Client: A phenylalanine on a helix marks this site on cellular retinoic acid-binding protein 1, from Clupeocephala.

The target: MVDAFCGTWKLVDSQNFDEYMKALGVGFATRQVGNVTKPTVVIEQDGDKVVLKTQSTFRNTEVSAKLGEEFDETTPDDRHVKSTFSMEGDTFVQVQKWDGKETKFVREIKDGKLVATVTFEGVQAVRIYEKA

The starting minibinder: DVLRRFERRFRRRLPNVSESDFRIYFRLYKRFYEAVRKYDSEDEAIDAFIFIASFFETVEEAVRFFDKLIRVIESQ

The two are predicted to dock like this:
């Protein structure tokens, strides 16, 4: 259920994120922005929609969509993607698709922390958030 | 000429920036390029700079962010 993911989450650990961004084709300078930014992620429900906000000193974004409903998204690294939210068991999943490619975000609650695993073409990063 | 290439791309993305603010952005770009030049081509650095700069409402905000970013890069 998405309810378990609702809240305000602050990034506290990031593993292999530079390699994930490199695999996506993100240039050196933009990767350094990603490597030094510790965003806050806010997940909320608004009726039948999930609202996902990302807040940082660099950039604030917000998306809102029903589970299973495709929506347009411009990523922090300037990709223009089609995104879908879904629940797969106890995990909150997001898939982004563009130019015949895809990347997948698998979010789960482990020991009261939000663990986001991101994968692109076999390259995987793990980002861990604590409830703020 | 680097200035002309930078200015053309900059004005395409940020068309409403005053001439005085533009000069500040270009000086900031030169500092940025010196930090990234061993990793990126000049064209890549111009495009990255303008993209990052476009997220700030004021040149002052951009300067503060780029000051931090450049220091991180230089500490590599």
């Amino acid at each position: 259920m998405v309810d378990a993911f609702c809240g305000t989450w602050k990034l506290v650990d990031s593993q292999n994120f530079d390699e994930y961004m490199k695999a996506l084709g993100v240039g050196f300078a933009t990767r350094q922005v990603g490597n030094v930014t510790k965003p806050t992620v806010v997940i909320e429900q608004d009726g039948d929609k999930v609202v996902l906000k990302t807040q940082s000193t660099f950039r604030n974004t917000e998306v809102s969509a029903k589970l299973g409903e495709e929506f347009d998204e411009t990523t922090p690294d300037d990709r223009h993607v089609k995104s879908t939210f879904s629940m797969e068991g106890d995990t909150f999943v997001q898939v982004q698709k563009w130019d015949g490619k895809e990347t997948k975000f698998v979010r789960e609650i482990k020991d009261g922390k939000l663990v986001a695993t991101v994968t692109f073409e076999g390259v995987q990063a793990v980002r861990i958030y604590e409830k703020a | 000429d680097v200035l002309r290439r930078f200015e053309r791309r900059f004005r395409r993305r940020l068309p409403n920036v005053s001439e005085s603010d533009f000069r500040i952005y270009f000086r900031l770009y030169k500092r940025f390029y010196e930090a990234v030049r061993k990793y990126d081509s000049e064209d890549e650095a111009i495009d990255a700079f303008i993209f990052i700069a476009s997220f700030f409402e004021t040149v002052e905000e951009a300067v503060r962010f780029f000051d931090k970013l450049i220091r991180v890069i230089e500490s590599q």

How do they meet?

Consultant: Binder helices 2 to 4 and their loops cover a target helix running through Phe28, Ala29, Gln32, Val33 and Val36, plus nearby Phe58, Arg59 and Asp78. All structures and outcomes here are computed, not measured. Each design makes swaps in the best binder so far, the parent sequence.

Client: Take I52Q, F56E, F65I and V72L. Ile52, Phe56 and Phe65 together cover target Val33 and Phe58, while Val72 meets target Val36.

Consultant: Predicted binding is weaker. Gln52 hydrogen-bonds to target Arg59 and the Phe58 backbone, but Glu56 and Ile65 only graze Phe58. Lost aromatic packing may outweigh the polar gains.

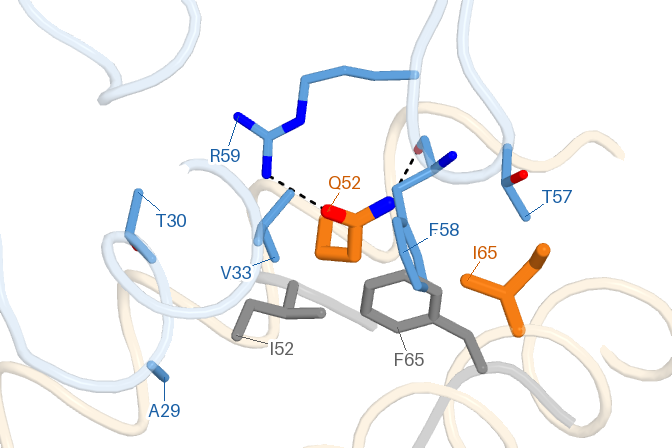
I52Q and F65I near target Val33, Phe58 and Arg59, with old side chains gray, new ones orange and target residues blue. Dashes in these pictures mark polar contacts in a single prediction; a bond that most other predictions lack is treated as absent in the text.

Client: What about Y39M, F51Y, F65L and Q76N? The originals touch target Phe28, Asp78, Val33 with Phe58, and, faintly, Gln32.

Consultant: That design is far inferior by the score. It has no reliable placement, so contacts cannot explain why.

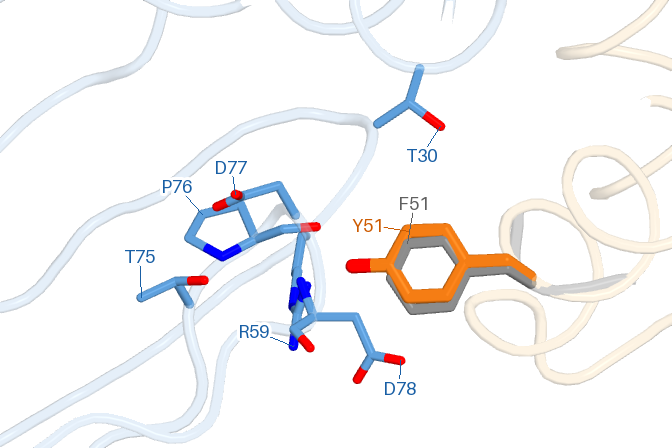
F51Y overlaid on the parent's pose, near target Pro76 and Asp78.

Client: And V36M, Y39V, F51R and V72W? Binder Val36 and Tyr39 meet target Phe28, and the others meet target Asp78 and Val36.

Consultant: The calculation strongly disfavors it. Its docking is uncertain, and no single swap can be blamed.

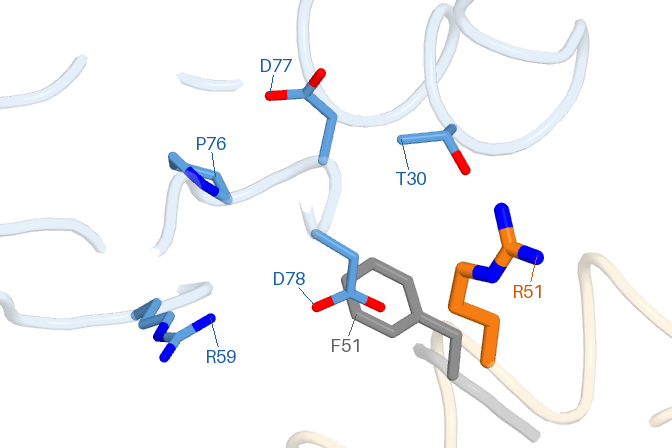
F51R near target Arg59 and Asp78.

Client: D40E lengthens a loop residue that only brushes target Phe28 and Ala29. What happens?

Consultant: The modelled interaction gets stronger, and this becomes the parent sequence. Glu40 hydrogen-bonds to the backbone of both residues and rests against Phe28. The extra methylene probably brings the carboxylate within reach of free amides at the start of the target helix.

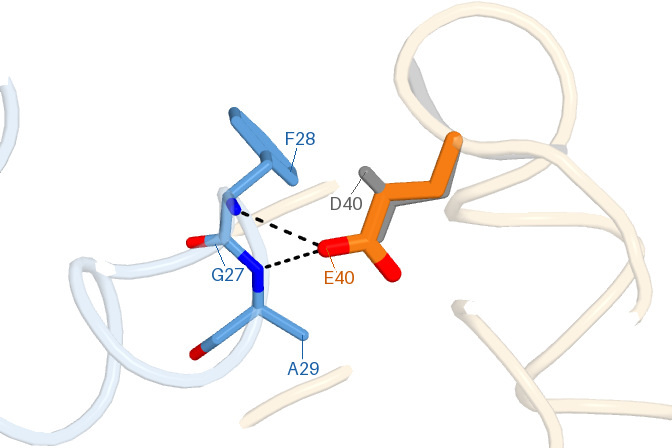
D40E beside target Gly27, Phe28 and Ala29.

Client: How about F51Y, F55W, L69M and Q76V? Phe51 meets target Asp78, Phe55 target Phe58 and Arg59, and Leu69 target Gln32 and Val33. Gln76 now hydrogen-bonds to that Gln32.

Consultant: It underperforms badly in silico. Tyr51 bonds to the backbone of target Pro76, but Trp55 leaves Arg59, and positions 69 and 76 leave Gln32. Those losses may dominate.

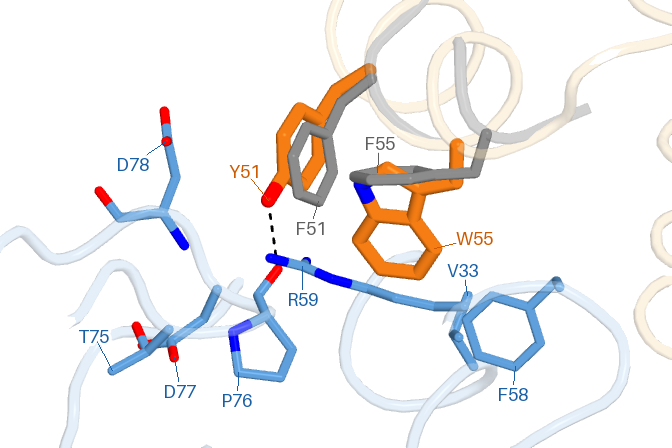
F51Y and F55W near target Phe58, Pro76 and Asp78.

Client: What does V36I do, where the binder's valine lies against target Phe28?

Consultant: It is inferior by the score. Ile36 still meets Phe28, but binder Gln76 loses its hydrogen bond. Perhaps the added methyl nudges the fit.

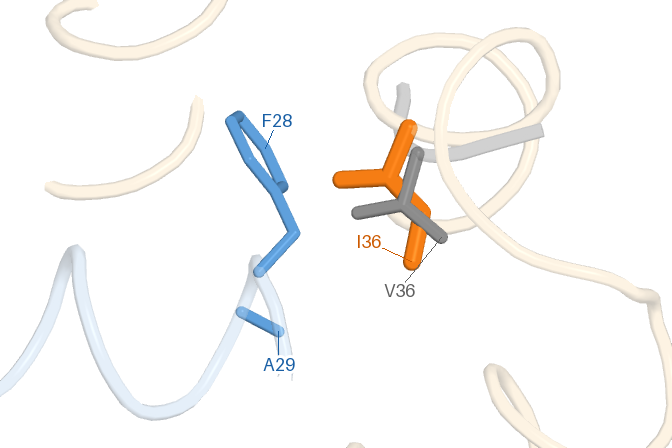
V36I beside target Phe28 and Ala29.

Client: Consider Y39F, E40L, F55Y and I73L. Tyr39, Glu40 and Ile73 surround target Phe28, and Phe55 meets target Phe58 and Arg59.

Consultant: Predicted binding is much weaker, with no dependable pose. Leucine cannot make the glutamate's hydrogen bonds, which may contribute.

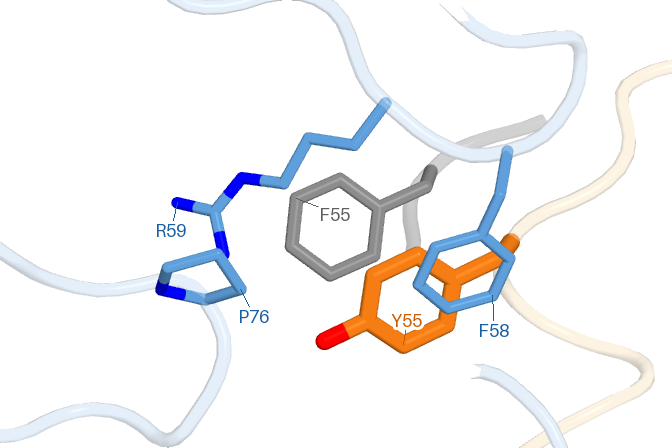
F55Y near target Phe58 and Arg59.

Client: And F32L, F55Y, L69P and Q76F? Binder Phe32 touches target Ala29, while the others cover target Phe58, Arg59, Gln32 and Val33.

Consultant: This design is heavily disfavored by the calculation and finds no clear placement. Proline may disrupt helix 4, though its effect is not isolated.

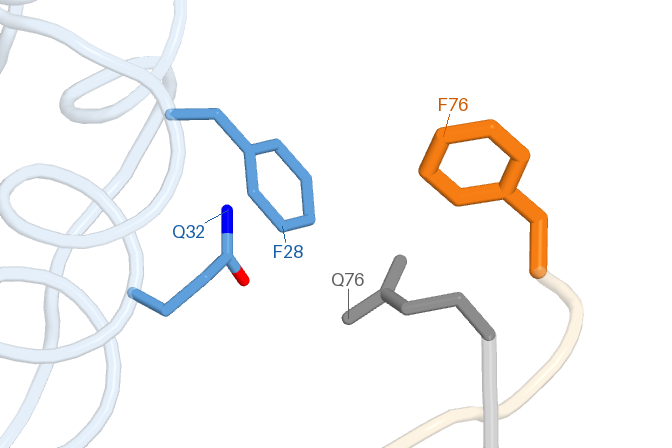
Q76F overlaid on the parent's pose, near target Phe28 and Gln32.

Client: What about I52W alone? Ile52 sits against target Val33 and Phe58.

Consultant: The modelled interaction gets weaker. Trp52 keeps Val33 and hydrogen-bonds to target Thr30, but gives up Phe58. Isoleucine seems to fit this space better.

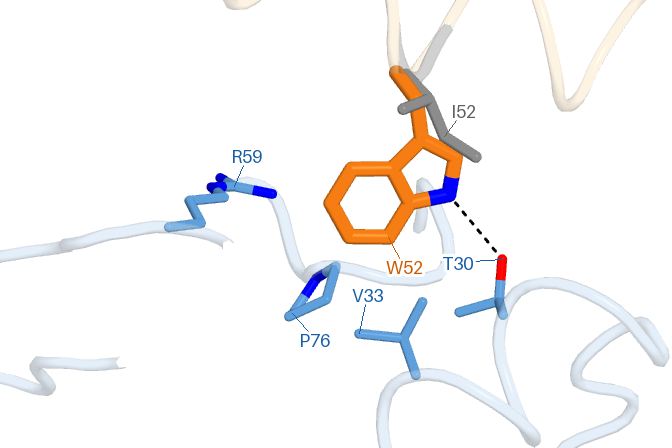
I52W near target Thr30 and Val33, with the old binder overlaid on the new pose.

Client: Suppose we combine E40V, I52M, F56I and L69A. Glu40 bonds to the target backbone, and the rest cover target Gln32, Val33 and Phe58.

Consultant: The result is far inferior by the score. The binder shifts, Val40 lacks the backbone bonds, Ile56 loses contact and Tyr39 leaves target Phe28. Several supports apparently fail together.

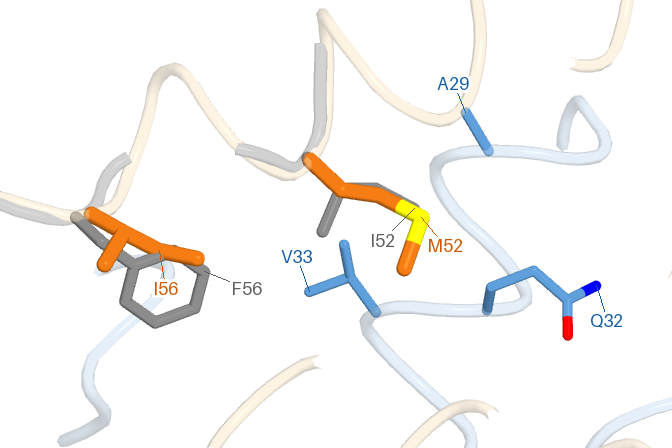
I52M and F56I with target Gln32 and Val33, the old binder overlaid on the new pose.

Client: What of K30L? Lys30, on helix 2, has no lasting target contact.

Consultant: Predicted binding is essentially unchanged, so the parent sequence stays. Leu30 makes no lasting contact either, which probably explains it.

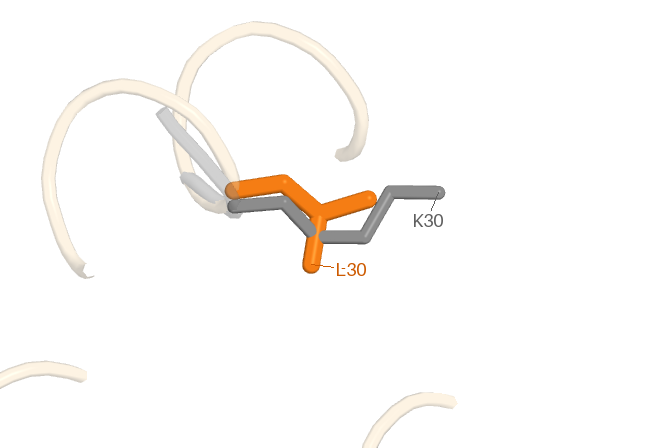
K30L, with no target residue close enough to draw.

Client: And F55R, replacing the helix 3 ring against target Phe58 and Arg59?

Consultant: It is about level by the score and is not kept. Arg55 still leans on Phe58, though near the like charge of Arg59. The ring appears dispensable.

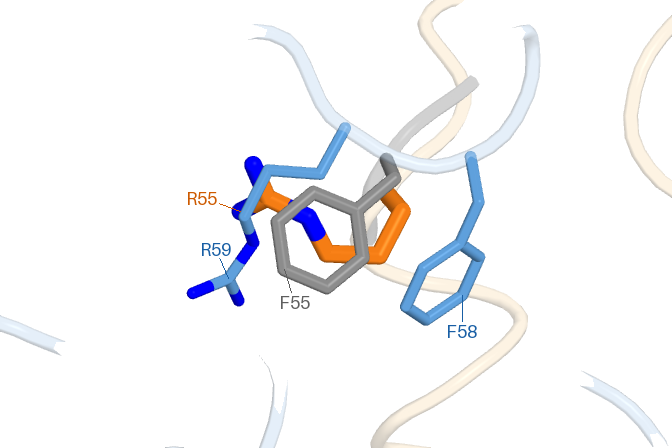
F55R beside target Phe58 and Arg59.

Client: E40Y replaces the glutamate bonded to the backbone of target Phe28 and Ala29. How does it fare?

Consultant: It underperforms by a wide margin in silico. Tyr40 bonds to the same residues, while binder Phe51 loses target Asp78 and Lys68 gains target Val36. The contacts explain little, but the helix start may prefer a negative charge.

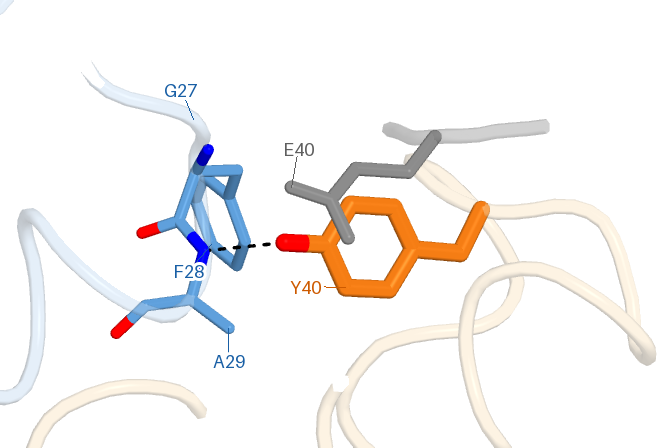
E40Y beside target Phe28 and Ala29.

Client: What about Y39M with I52W? Tyr39 touches target Phe28, and Ile52 target Val33 and Phe58.

Consultant: Predicted binding is much weaker. Met39 keeps Phe28 and Trp52 again bonds to target Thr30, but binder Phe55 loses Phe58. The drop exceeds that of I52W alone, suggesting that Tyr39 matters.

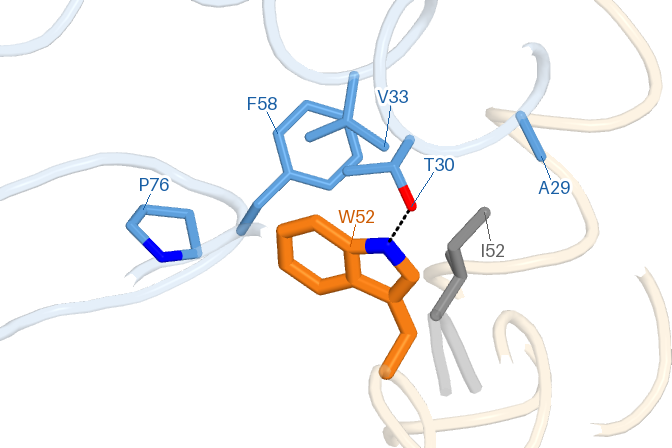
I52W near target Thr30, Val33 and Phe58.

Client: And R11L with F55N? Arg11, on helix 1, has no regular target partner, while Phe55 meets target Phe58 and Arg59.

Consultant: This design outperforms the parent sequence in silico, and both swaps carry forward. Asn55 keeps the Phe58 contact, and Leu11 makes none. A small polar group may suit the neighborhood of Arg59, but either swap could be responsible.

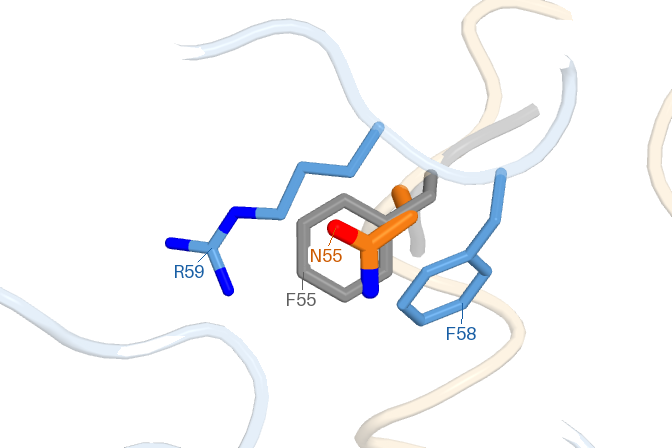
F55N beside target Phe58 and Arg59.

Client: Take R13K, E34K, A48L and N55R. Arg13 and Glu34 lack stable target contacts, Ala48 skims target Ala29 and Thr30, and Asn55 meets target Phe58.

Consultant: The calculation sharply disfavors it and gives no trustworthy pose. Arginine was tolerated at 55 earlier, so crowding by Leu48 is one possible cause.

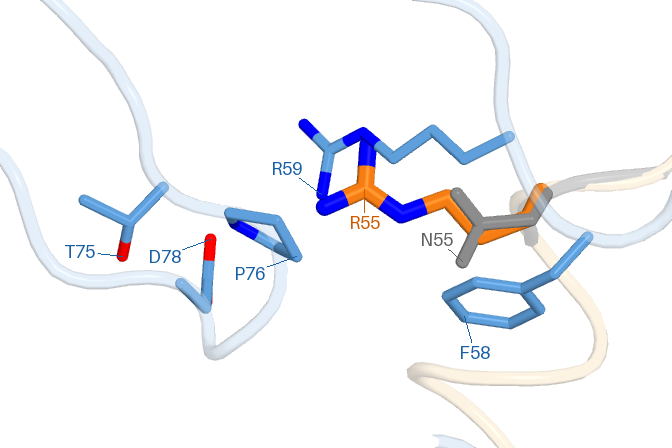
N55R overlaid on the parent's pose, near target Phe58 and Arg59.

Client: What does L69Y do on helix 4, where leucine rests on target Gln32 and Val33?

Consultant: The modelled interaction weakens. Tyr69 adds a hydrogen bond to the backbone of target Ala29, but binder Ile73 loses target Phe28 and Gln76 loses its bond to Gln32. The ring probably displaces its neighbors.

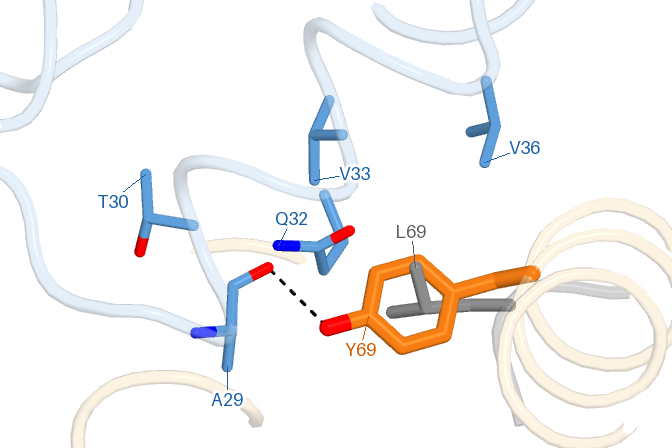
L69Y near target Ala29, Gln32 and Val33.

Client: How about E57K, E61K, D67N and S75A? These positions, in or just before helix 4, have no persistent target contact.

Consultant: That design is superior by the score and becomes the parent sequence. The new residues have no persistent contact either, so contacts do not explain the gain. Reduced negative charge might contribute.

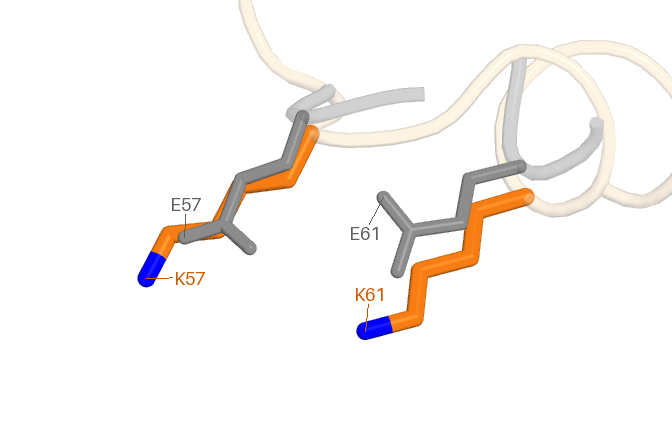
E57K and E61K, with no target residue close enough to draw.

Client: And Y39W, E40I, F56L and Q76L? Tyr39 and Glu40 hold target Phe28, Phe56 meets target Phe58, and Gln76 bonds to target Gln32.

Consultant: Predicted binding is weaker. Trp39 and Leu76 lie against Phe28 and Leu56 keeps Phe58, but Ile40 hardly reaches Phe28 and binder Val36 loses it. The new packing probably cannot repay the hydrogen bonds lost at 40 and 76.

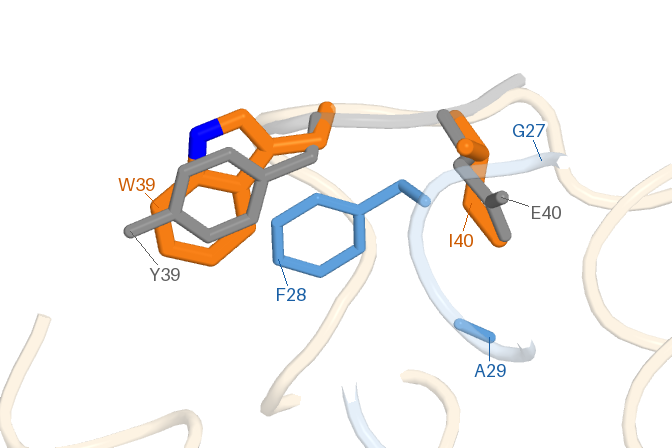
E40I and Y39W beside target Phe28 and Ala29.

Client: Which design is best overall?

Consultant: The one carrying D40E, R11L, F55N, E57K, E61K, D67N and S75A. It is far superior to the start by the score, with a confidently predicted interface in which Asn55 also hydrogen-bonds to target Arg59.

Its sequence: DVLRRFERRFLRRLPNVSESDFRIYFRLYKRFYEAVRKYESEDEAIDAFIFIASNFKTVEKAVRFFNKLIRVIEAQ

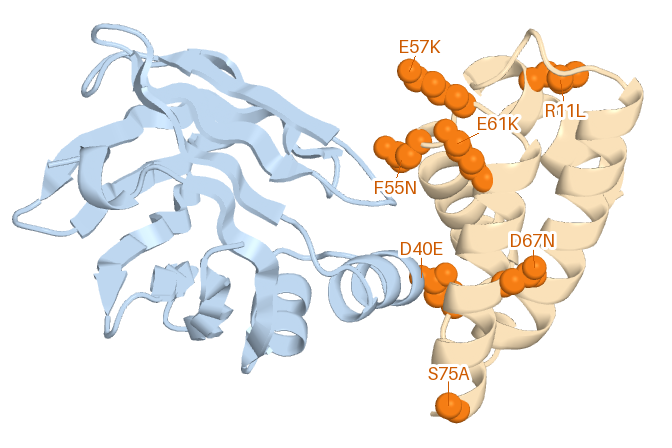
The final complex, with the target pale blue, the binder pale orange and side chains that differ from the start as orange spheres.

Client: So what does this target want from a binder?

Consultant: The predictions favor a hydrophobic face edged with hydrogen bonds. The clearest preference is glutamate at binder position 40, reaching the backbone of target Phe28 and Ala29. Binder Val36, Tyr39 and Ile73 surround target Phe28, while Ile52, Phe56, Phe65 and Leu69 cover target Val33 and Phe58. Binder Phe32, Phe51 and Val72 extend the packing, and Asn55 and Gln76 offer amides to target Arg59 and Gln32, though these five residues' contributions are not isolated.

The predictions disfavor extra bulk at binder positions 36, 52 and 69, even when it adds a hydrogen bond. They also argue against tyrosine or aliphatic residues at 40, and against replacing several interface residues at once.